# Reading a nanobody interface with a KTSC domain-containing protein

Target, a KTSC domain-containing protein: MQRQIVESTSIKSIGYDQEEEVLEVEFQSGGVYQYIGVPRDVYGGLLAARSKGRYFGEFVRLSYPYEKIR

Starting nanobody: EVQLVESGGGLVEAGGSLRLSCVASGLSLSNSNLAWFRQVPGQEREFVSHIGARRGKTYYADSVKGRFTISRDNAKNAMYLQMNELKPDDTAVYYCAARAYGAPASGGGLGYTFWGQGTQVTVSS

Co-folded model of the target and the binder:
Amino acid sequence: MQRQIVESTSIKSIGYDQEEEVLEVEFQSGGVYQYIGVPRDVYGGLLAARSKGRYFGEFVRLSYPYEKIR
Amino acid sequence: EVQLVESGGGLVEAGGSLRLSCVASGLSLSNSNLAWFRQVPGQEREFVSHIGARRGKTYYADSVKGRFTISRDNAKNAMYLQMNELKPDDTAVYYCAARAYGAPASGGGLGYTFWGQGTQVTVSS
Repeated sequence: MQRQIVESTSIKSIGYDQEEEVLEVEFQSGGVYQYIGVPRDVYGGLLAARSKGRYFGEFVRLSYPYEKIR
Repeated sequence: EVQLVESGGGLVEAGGSLRLSCVASGLSLSNSNLAWFRQVPGQEREFVSHIGARRGKTYYADSVKGRFTISRDNAKNAMYLQMNELKPDDTAVYYCAARAYGAPASGGGLGYTFWGQGTQVTVSS
């Protein structure tokens, strides 16, 4: 999945598969996770958030099933 | 009104197999993200498997990979979970869940809007 680099102390890059509704997050620590069943409006909120780490923690981290892929 | 109805649960010995079914009304499963979750009393629901609405990409929890297979039958408006090599730790109430492709975030916080009532799976040793 293609990812875009973002400005964040915890998140390095973010990608989104619109067809599968999968959010992919690379963390500054090096881990890469796919969050499954993430609606597009949640992805849009993450990209627009002033603090992406805070948004992720509030709306994504515990709200969707996920798979670590690296 | 959307209804999801699970069936196929029961009592089975360790090492055995079960096939769960989820049949929908009021919602087309062919254009929905679909999942199975399971829950043991006193614990939060645990993700088991997901099949994507558009390309049918499948995901599995690590604890079930290689043993469980999710599938969809669009003609019957149904999805299935084939459970092989069952273990006592697989004992739980199994729920089917759905969210129409493109639908906004649900208030439930798990990425799915509609849920079935659950079917009990009990694996004896």

The target's site includes an acidic stretch from Asp17 to Glu21, strand residues Val22, Gln34, Ile36 and Glu67, a segment from Gly37 to Val42, and a loop from Leu62 to Pro65.

Nothing here is measured in a lab: every structure and outcome is a computed prediction. Each candidate mutates the baseline, the best nanobody so far. Numbering is sequential along each chain, and residues are the nanobody's unless assigned to the target.

## Candidate 1

Problem: Do Arg54 to Ile in CDR2 and Leu110 to Trp in CDR3 favour or disfavour predicted binding?

Solution: They favour it, and both enter the baseline. Ile54 still rests against target Glu19 but gives up arginine's salt bridge. Trp110 trades a backbone hydrogen bond with target Ser63 for packing against Ser63 and Tyr64. The broad ring may repay those losses, though neither mutation is tested alone.

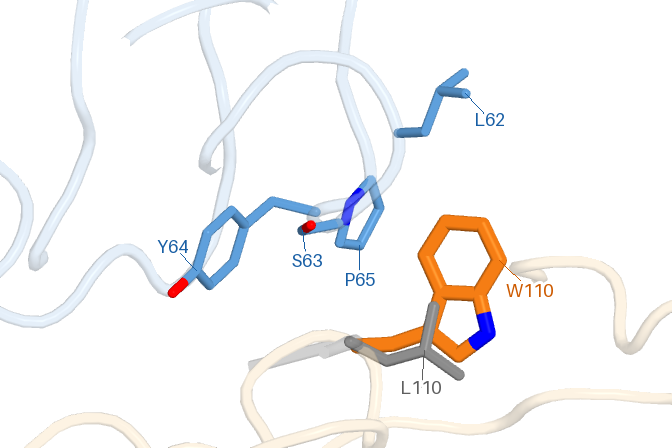
Leu110 to Trp beside target Leu62 to Pro65, with the old side chain gray, the new orange and target residues blue. The close-ups each come from a single predicted structure, whose polar contacts are dashed; the discussion ignores those that don't recur across predictions.

## Candidate 2

Problem: Is any binding penalty predicted from Asn33 to His in CDR1 with Trp110 to Pro?

Solution: Yes, a penalty. His33 keeps asparagine's hydrogen bond to target Glu21 and adds packing on Glu20 and Glu21. Pro110, however, only grazes the loop that tryptophan covers, and Lys57 leaves target Glu20.

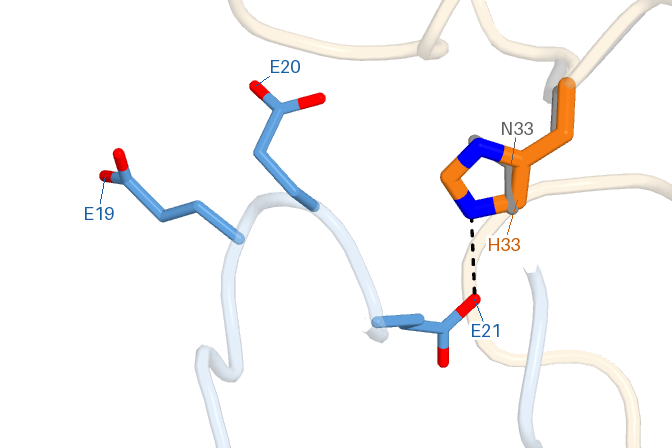
Asn33 to His near target Glu19, Glu20 and Glu21.

## Candidate 3

Problem: Does Gly102 to Trp in CDR3 strengthen or weaken the modelled complex?

Solution: It weakens it greatly. Glycine's backbone hydrogen-bonds to target Glu21; with tryptophan, the nanobody cannot be placed reliably. Such a close approach probably leaves no room for a bulky ring.

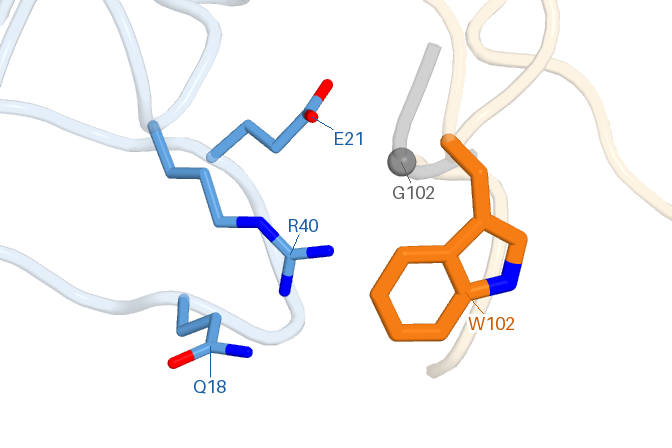
Gly102 to Trp with target Gln18, Glu21 and Arg40.

## Candidate 4

Problem: Do Lys57 to Arg in CDR2 and Gly111 to Pro in CDR3 make predicted binding less effective?

Solution: Yes, much less. Arg57 loses lysine's packing on target Glu20. Pro111 presses on target Tyr64 and Pro65, more contact than glycine makes, but Phe47, Arg55 and Ala105 each lose an interaction, suggesting a wider shift.

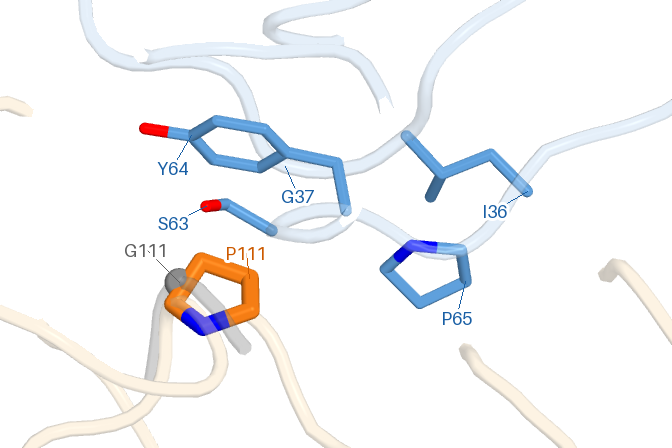
Gly111 to Pro near target Ile36, Gly37, Tyr64 and Pro65.

## Candidate 5

Problem: State whether Trp110 to Pro alone is predicted to be favourable or unfavourable for binding.

Solution: Unfavourable. Packing on target Ser63 and Tyr64 fades, and Tyr59 loses target Val22. Proline seems too small to replace the ring, which could also account for candidate 2.

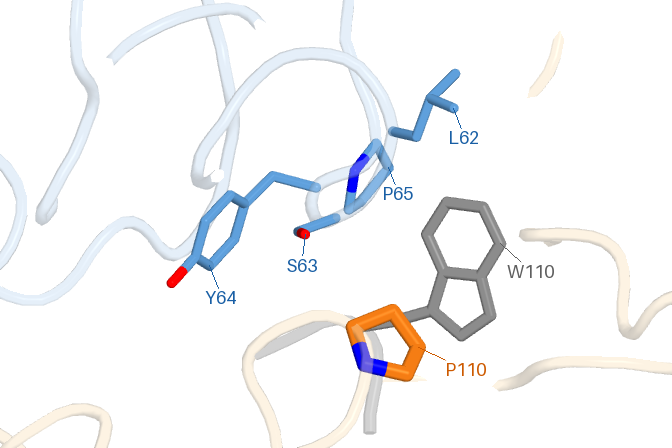
Trp110 to Pro beside target Ser63, Tyr64 and Pro65.

## Candidate 6

Problem: With Gly52 to His in CDR2 and Trp110 to Lys, does modelled binding outperform the baseline?

Solution: No, it falls far short. His52 turns a marginal contact with target Glu20 into packing and a hydrogen bond to its backbone. Yet flexible Lys110 merely brushes tryptophan's former partners, and Arg55 loses its salt bridge to target Asp17. Either mutation could be responsible.

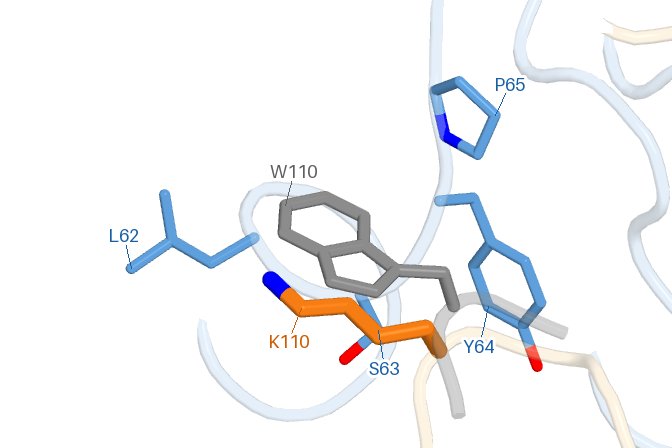
Trp110 to Lys beside target Leu62, Ser63 and Tyr64.

## Candidate 7

Problem: Does Tyr101 to Gln in CDR3 favour or disfavour predicted binding?

Solution: It strongly disfavours it. Glutamine preserves the hydrogen bond to target Gln18's backbone but loses the packing on Glu19 and Glu21. Tyrosine's ring, lying against those glutamates, appears to matter beyond that bond.

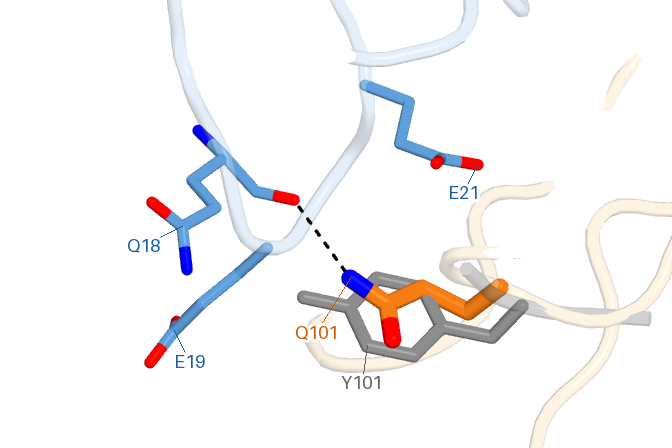
Tyr101 to Gln with target Gln18, Glu19 and Glu21.

## Candidate 8

Problem: Do Tyr101 to Arg and Trp110 to Pro carry a predicted binding penalty?

Solution: Yes, a large one. Of tyrosine's target partners, Arg101 keeps only Glu19, and it forms no salt bridge despite its positive charge. Pro110 again makes scant contact, so two aromatic contributions disappear together.

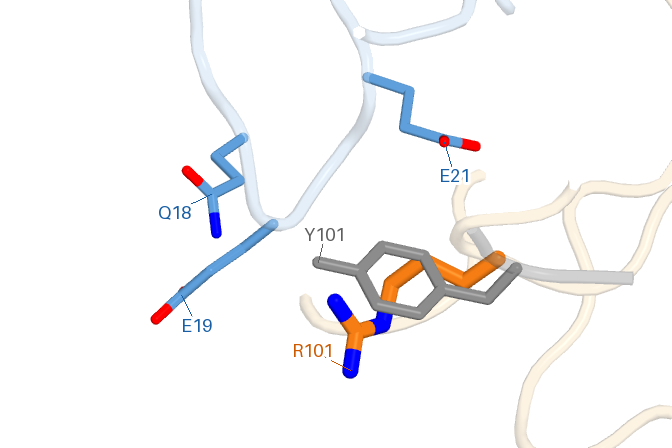
Tyr101 to Arg with target Gln18, Glu19 and Glu21.

## Candidate 9

Problem: Do Gly52 to Pro and, in CDR3, Pro104 to Met strengthen or weaken the modelled complex?

Solution: They weaken it sharply. Pro52 now packs on target Glu20 and Met104 on target Asp41, both previously faint contacts. These gains do not explain the result; altered loop shape is one possibility.

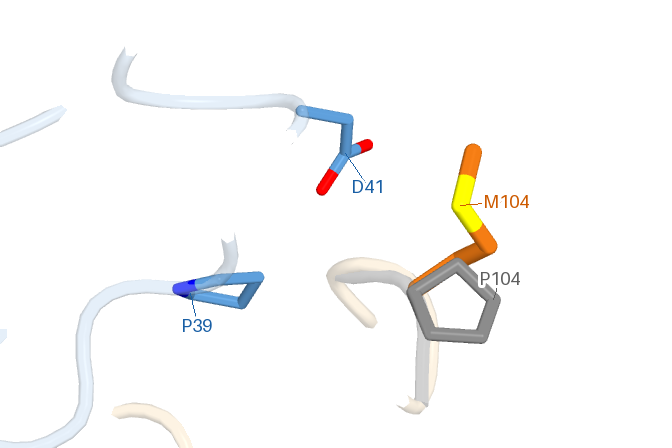
Pro104 to Met near target Pro39 and Asp41.

## Candidate 10

Problem: Are Arg99 to Leu and Gly102 to Ser, both in CDR3, expected to make binding less effective?

Solution: Yes, far less, and no dependable pose emerges. On the target, Arg99 salt-bridges Glu21, hydrogen-bonds to Gly37's backbone and rests on Pro39. Leucine's side chain can make neither polar interaction, and serine may crowd Gly102's approach to Glu21.

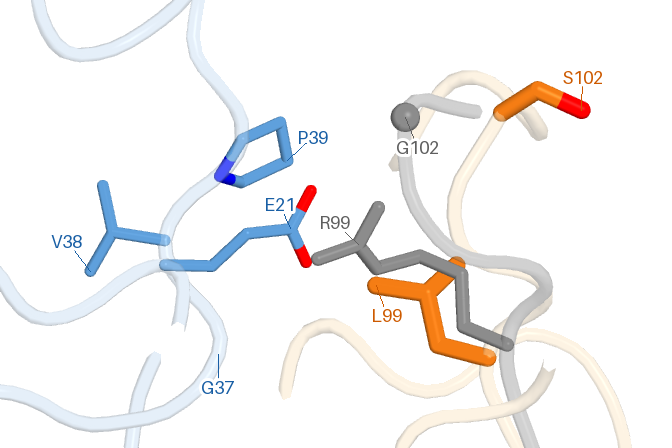
Arg99 to Leu and Gly102 to Ser with target Glu21, Gly37, Val38 and Pro39.

## Candidate 11

Problem: State whether Tyr101 to Glu with Gly111 to Ala looks favourable or unfavourable for modelled binding.

Solution: Very unfavourable. Neither new residue holds a lasting target contact, and Gly102 and Ala105 lose their backbone hydrogen bonds. The acidic stretch plausibly repels Glu101, though alanine's share is unknown.

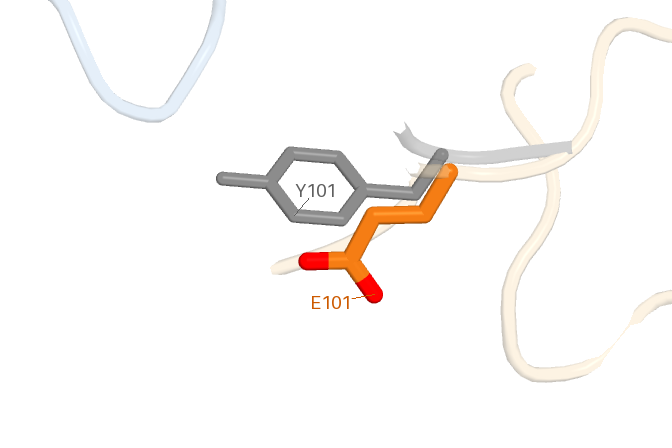
Tyr101 to Glu, with the old binder laid onto the new pose and no target residue near enough to draw.

## Candidate 12

Problem: Is a candidate with Arg99 to His and Tyr101 to Glu predicted to outbind the baseline?

Solution: No, it does far worse, and its placement is uncertain. Shorter, mostly neutral histidine is unlikely to reproduce arginine's salt bridge to target Glu21, while glutamate again puts like charges together.

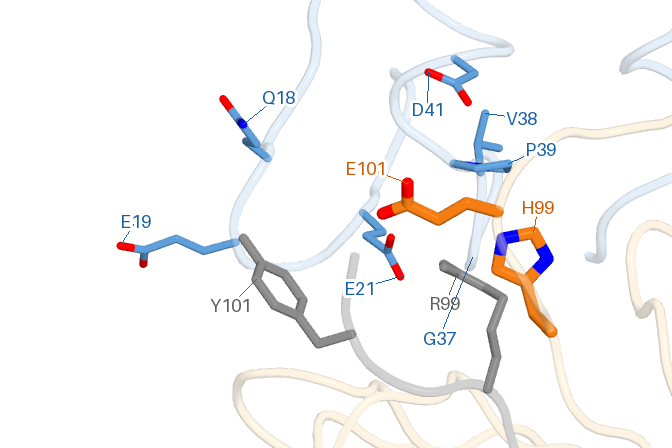
Arg99 to His and Tyr101 to Glu near target Gln18, Glu19, Glu21, Gly37 and Pro39.

## Candidate 13

Problem: Does Gly111 to Thr favour or disfavour predicted binding?

Solution: It disfavours it. Threonine packs on target Tyr64, which glycine only skims, and Ser106 and Trp110 gain backbone hydrogen bonds. However, Arg99 loses its bond to target Gly37. A side chain here may nudge CDR3 out of position.

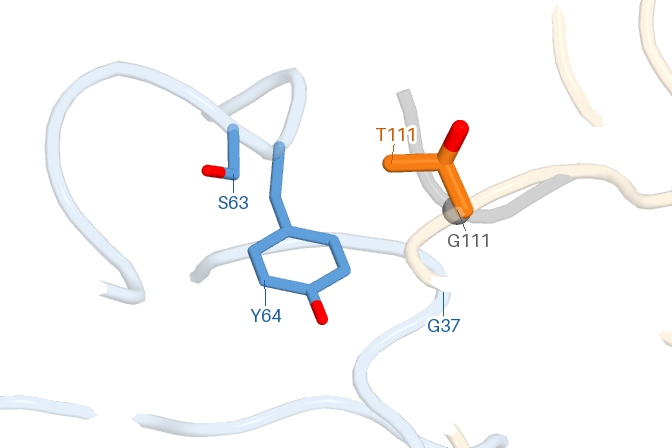
Gly111 to Thr near target Gly37, Ser63 and Tyr64.

## Candidate 14

Problem: Is there a computed binding penalty from Tyr101 to His with Tyr112 to Gln, also in CDR3?

Solution: Yes, a heavy one. His101 retains tyrosine's contacts and adds a hydrogen bond to target Glu19's backbone, while Gln112 loses only light contact with target Ile36 and Pro65. The contacts leave the drop unexplained.

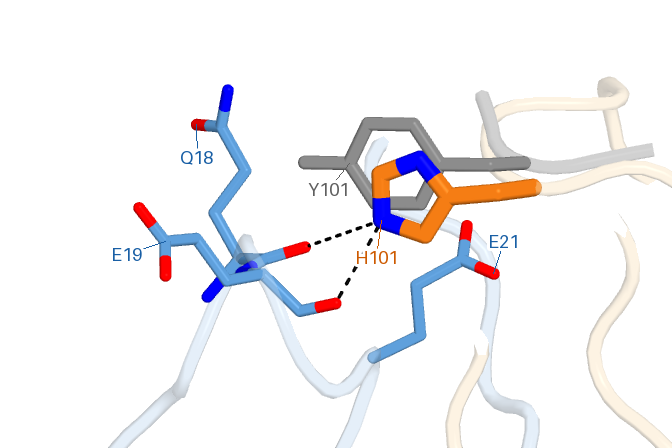
Tyr101 to His with target Gln18, Glu19 and Glu21.

## Candidate 15

Problem: Do Lys57 to His and Tyr101 to Asp strengthen or weaken the modelled complex?

Solution: They weaken it severely, leaving no trustworthy pose. Removing lysine beside target Glu20 and replacing tyrosine with an acid probably both worsen the charge match.

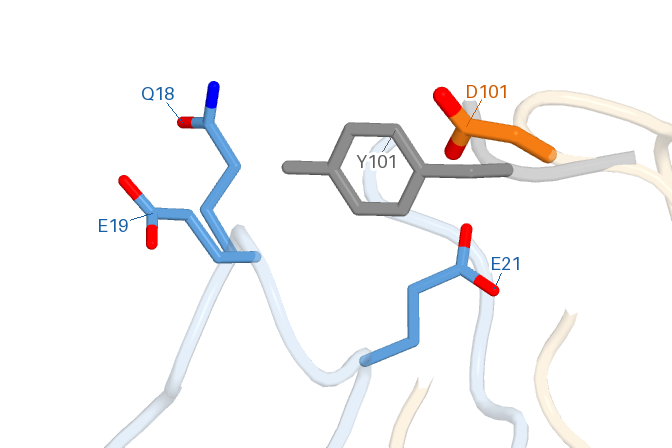
Tyr101 to Asp with target Gln18, Glu19 and Glu21.

## Candidate 16

Problem: Do Ile54 to Arg and Pro104 to Lys make predicted binding less effective?

Solution: No, more effective, and both join the baseline. Arg54 restores the salt bridge to target Glu19. Lys104 packs on target Asp41, without a salt bridge, and Tyr59 gains target Gln34 and Glu67. Positive charge plausibly suits this acidic surface, but the credit cannot be divided.

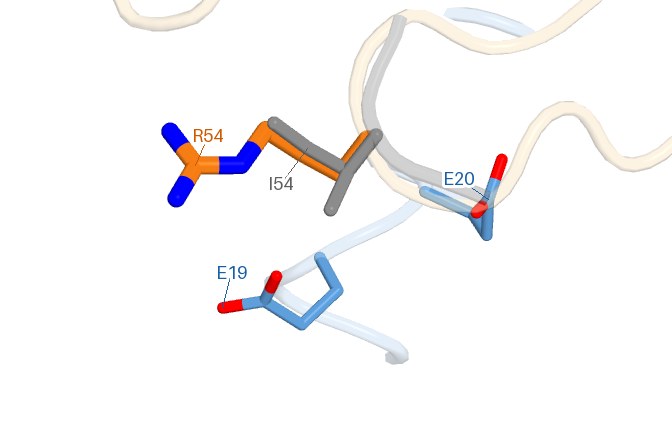
Ile54 to Arg near target Glu19 and Glu20.

## Candidate 17

Problem: State whether Gly56 to Ile and Lys57 to Arg, both in CDR2, are computed to be favourable for binding.

Solution: They are highly unfavourable. Ile56, like glycine, hardly reaches target Glu20, while Arg57 loses lysine's packing and backbone hydrogen bond there. Branched isoleucine may also strain the loop.

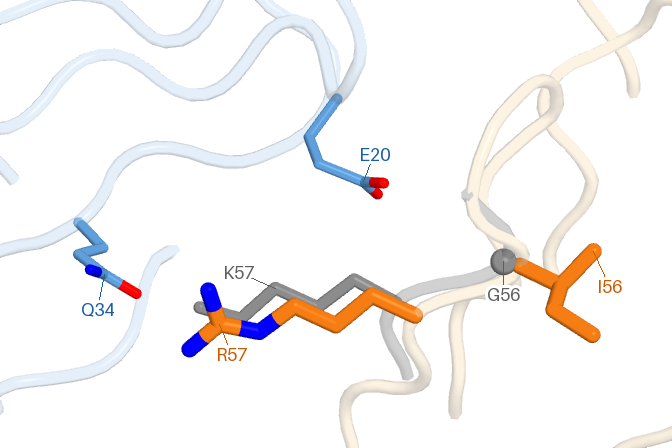
Gly56 to Ile and Lys57 to Arg near target Glu20 and Gln34.

## Candidate 18

Problem: Does the Asn33 to Leu candidate outperform the baseline in predicted binding?

Solution: Yes, and it becomes the baseline. Leucine exchanges a hydrogen bond to target Glu21 for packing on Glu21 and Gly37. With Arg99 and Gly102 already bonding to that glutamate, filling space may be more useful.

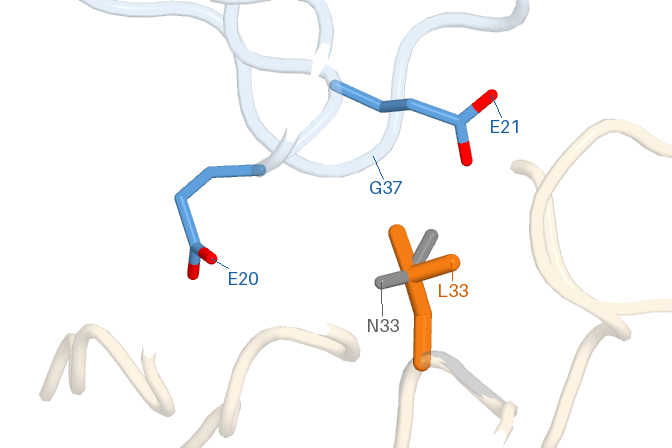
Asn33 to Leu with target Glu20, Glu21 and Gly37.

## What the target wants

Candidate 18 is the best overall, with far better predicted binding than the start and a confidently modelled interface. Its net mutations are Asn33 to Leu, Pro104 to Lys and Leu110 to Trp.

Final nanobody: EVQLVESGGGLVEAGGSLRLSCVASGLSLSNSLLAWFRQVPGQEREFVSHIGARRGKTYYADSVKGRFTISRDNAKNAMYLQMNELKPDDTAVYYCAARAYGAKASGGGWGYTFWGQGTQVTVSS

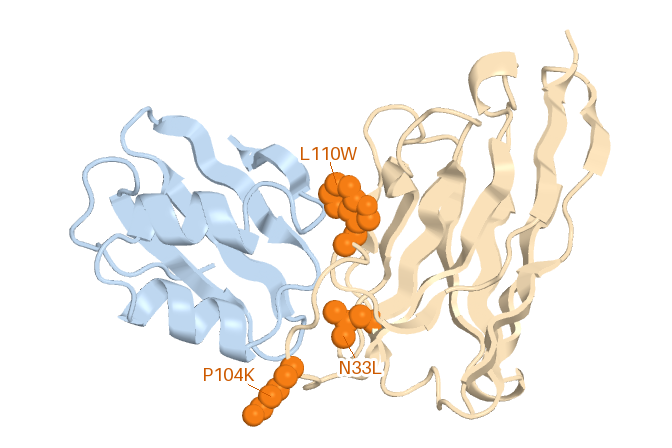
The final complex, target pale blue and nanobody pale orange, with side chains that differ from the start as orange spheres.

The predictions favour surrounding target Glu21 with nonpolar Leu33, aromatic Tyr101, the backbone of tiny Gly102 and positively charged Arg99. They also favour a large ring at 110 against target Ser63 to Pro65.

Basic residues line the other acidic spots: Arg54, Arg55 and Lys57 along target Asp17 to Glu20, and Lys104 at target Asp41, though none is tested alone. Framework Phe47 and CDR2's His50 and Tyr59 cover target Ile36, and Lys65 pairs with target Glu67; these four are never varied.

The predictions argue against replacing Tyr101, especially with an acid, adding bulk at Gly102 or Gly111, and putting proline at 110. Changes at Gly52, Gly56, Lys57, Arg99 and Tyr112 also fare poorly, but only in pairs. Extra local contacts do not guarantee better predicted binding.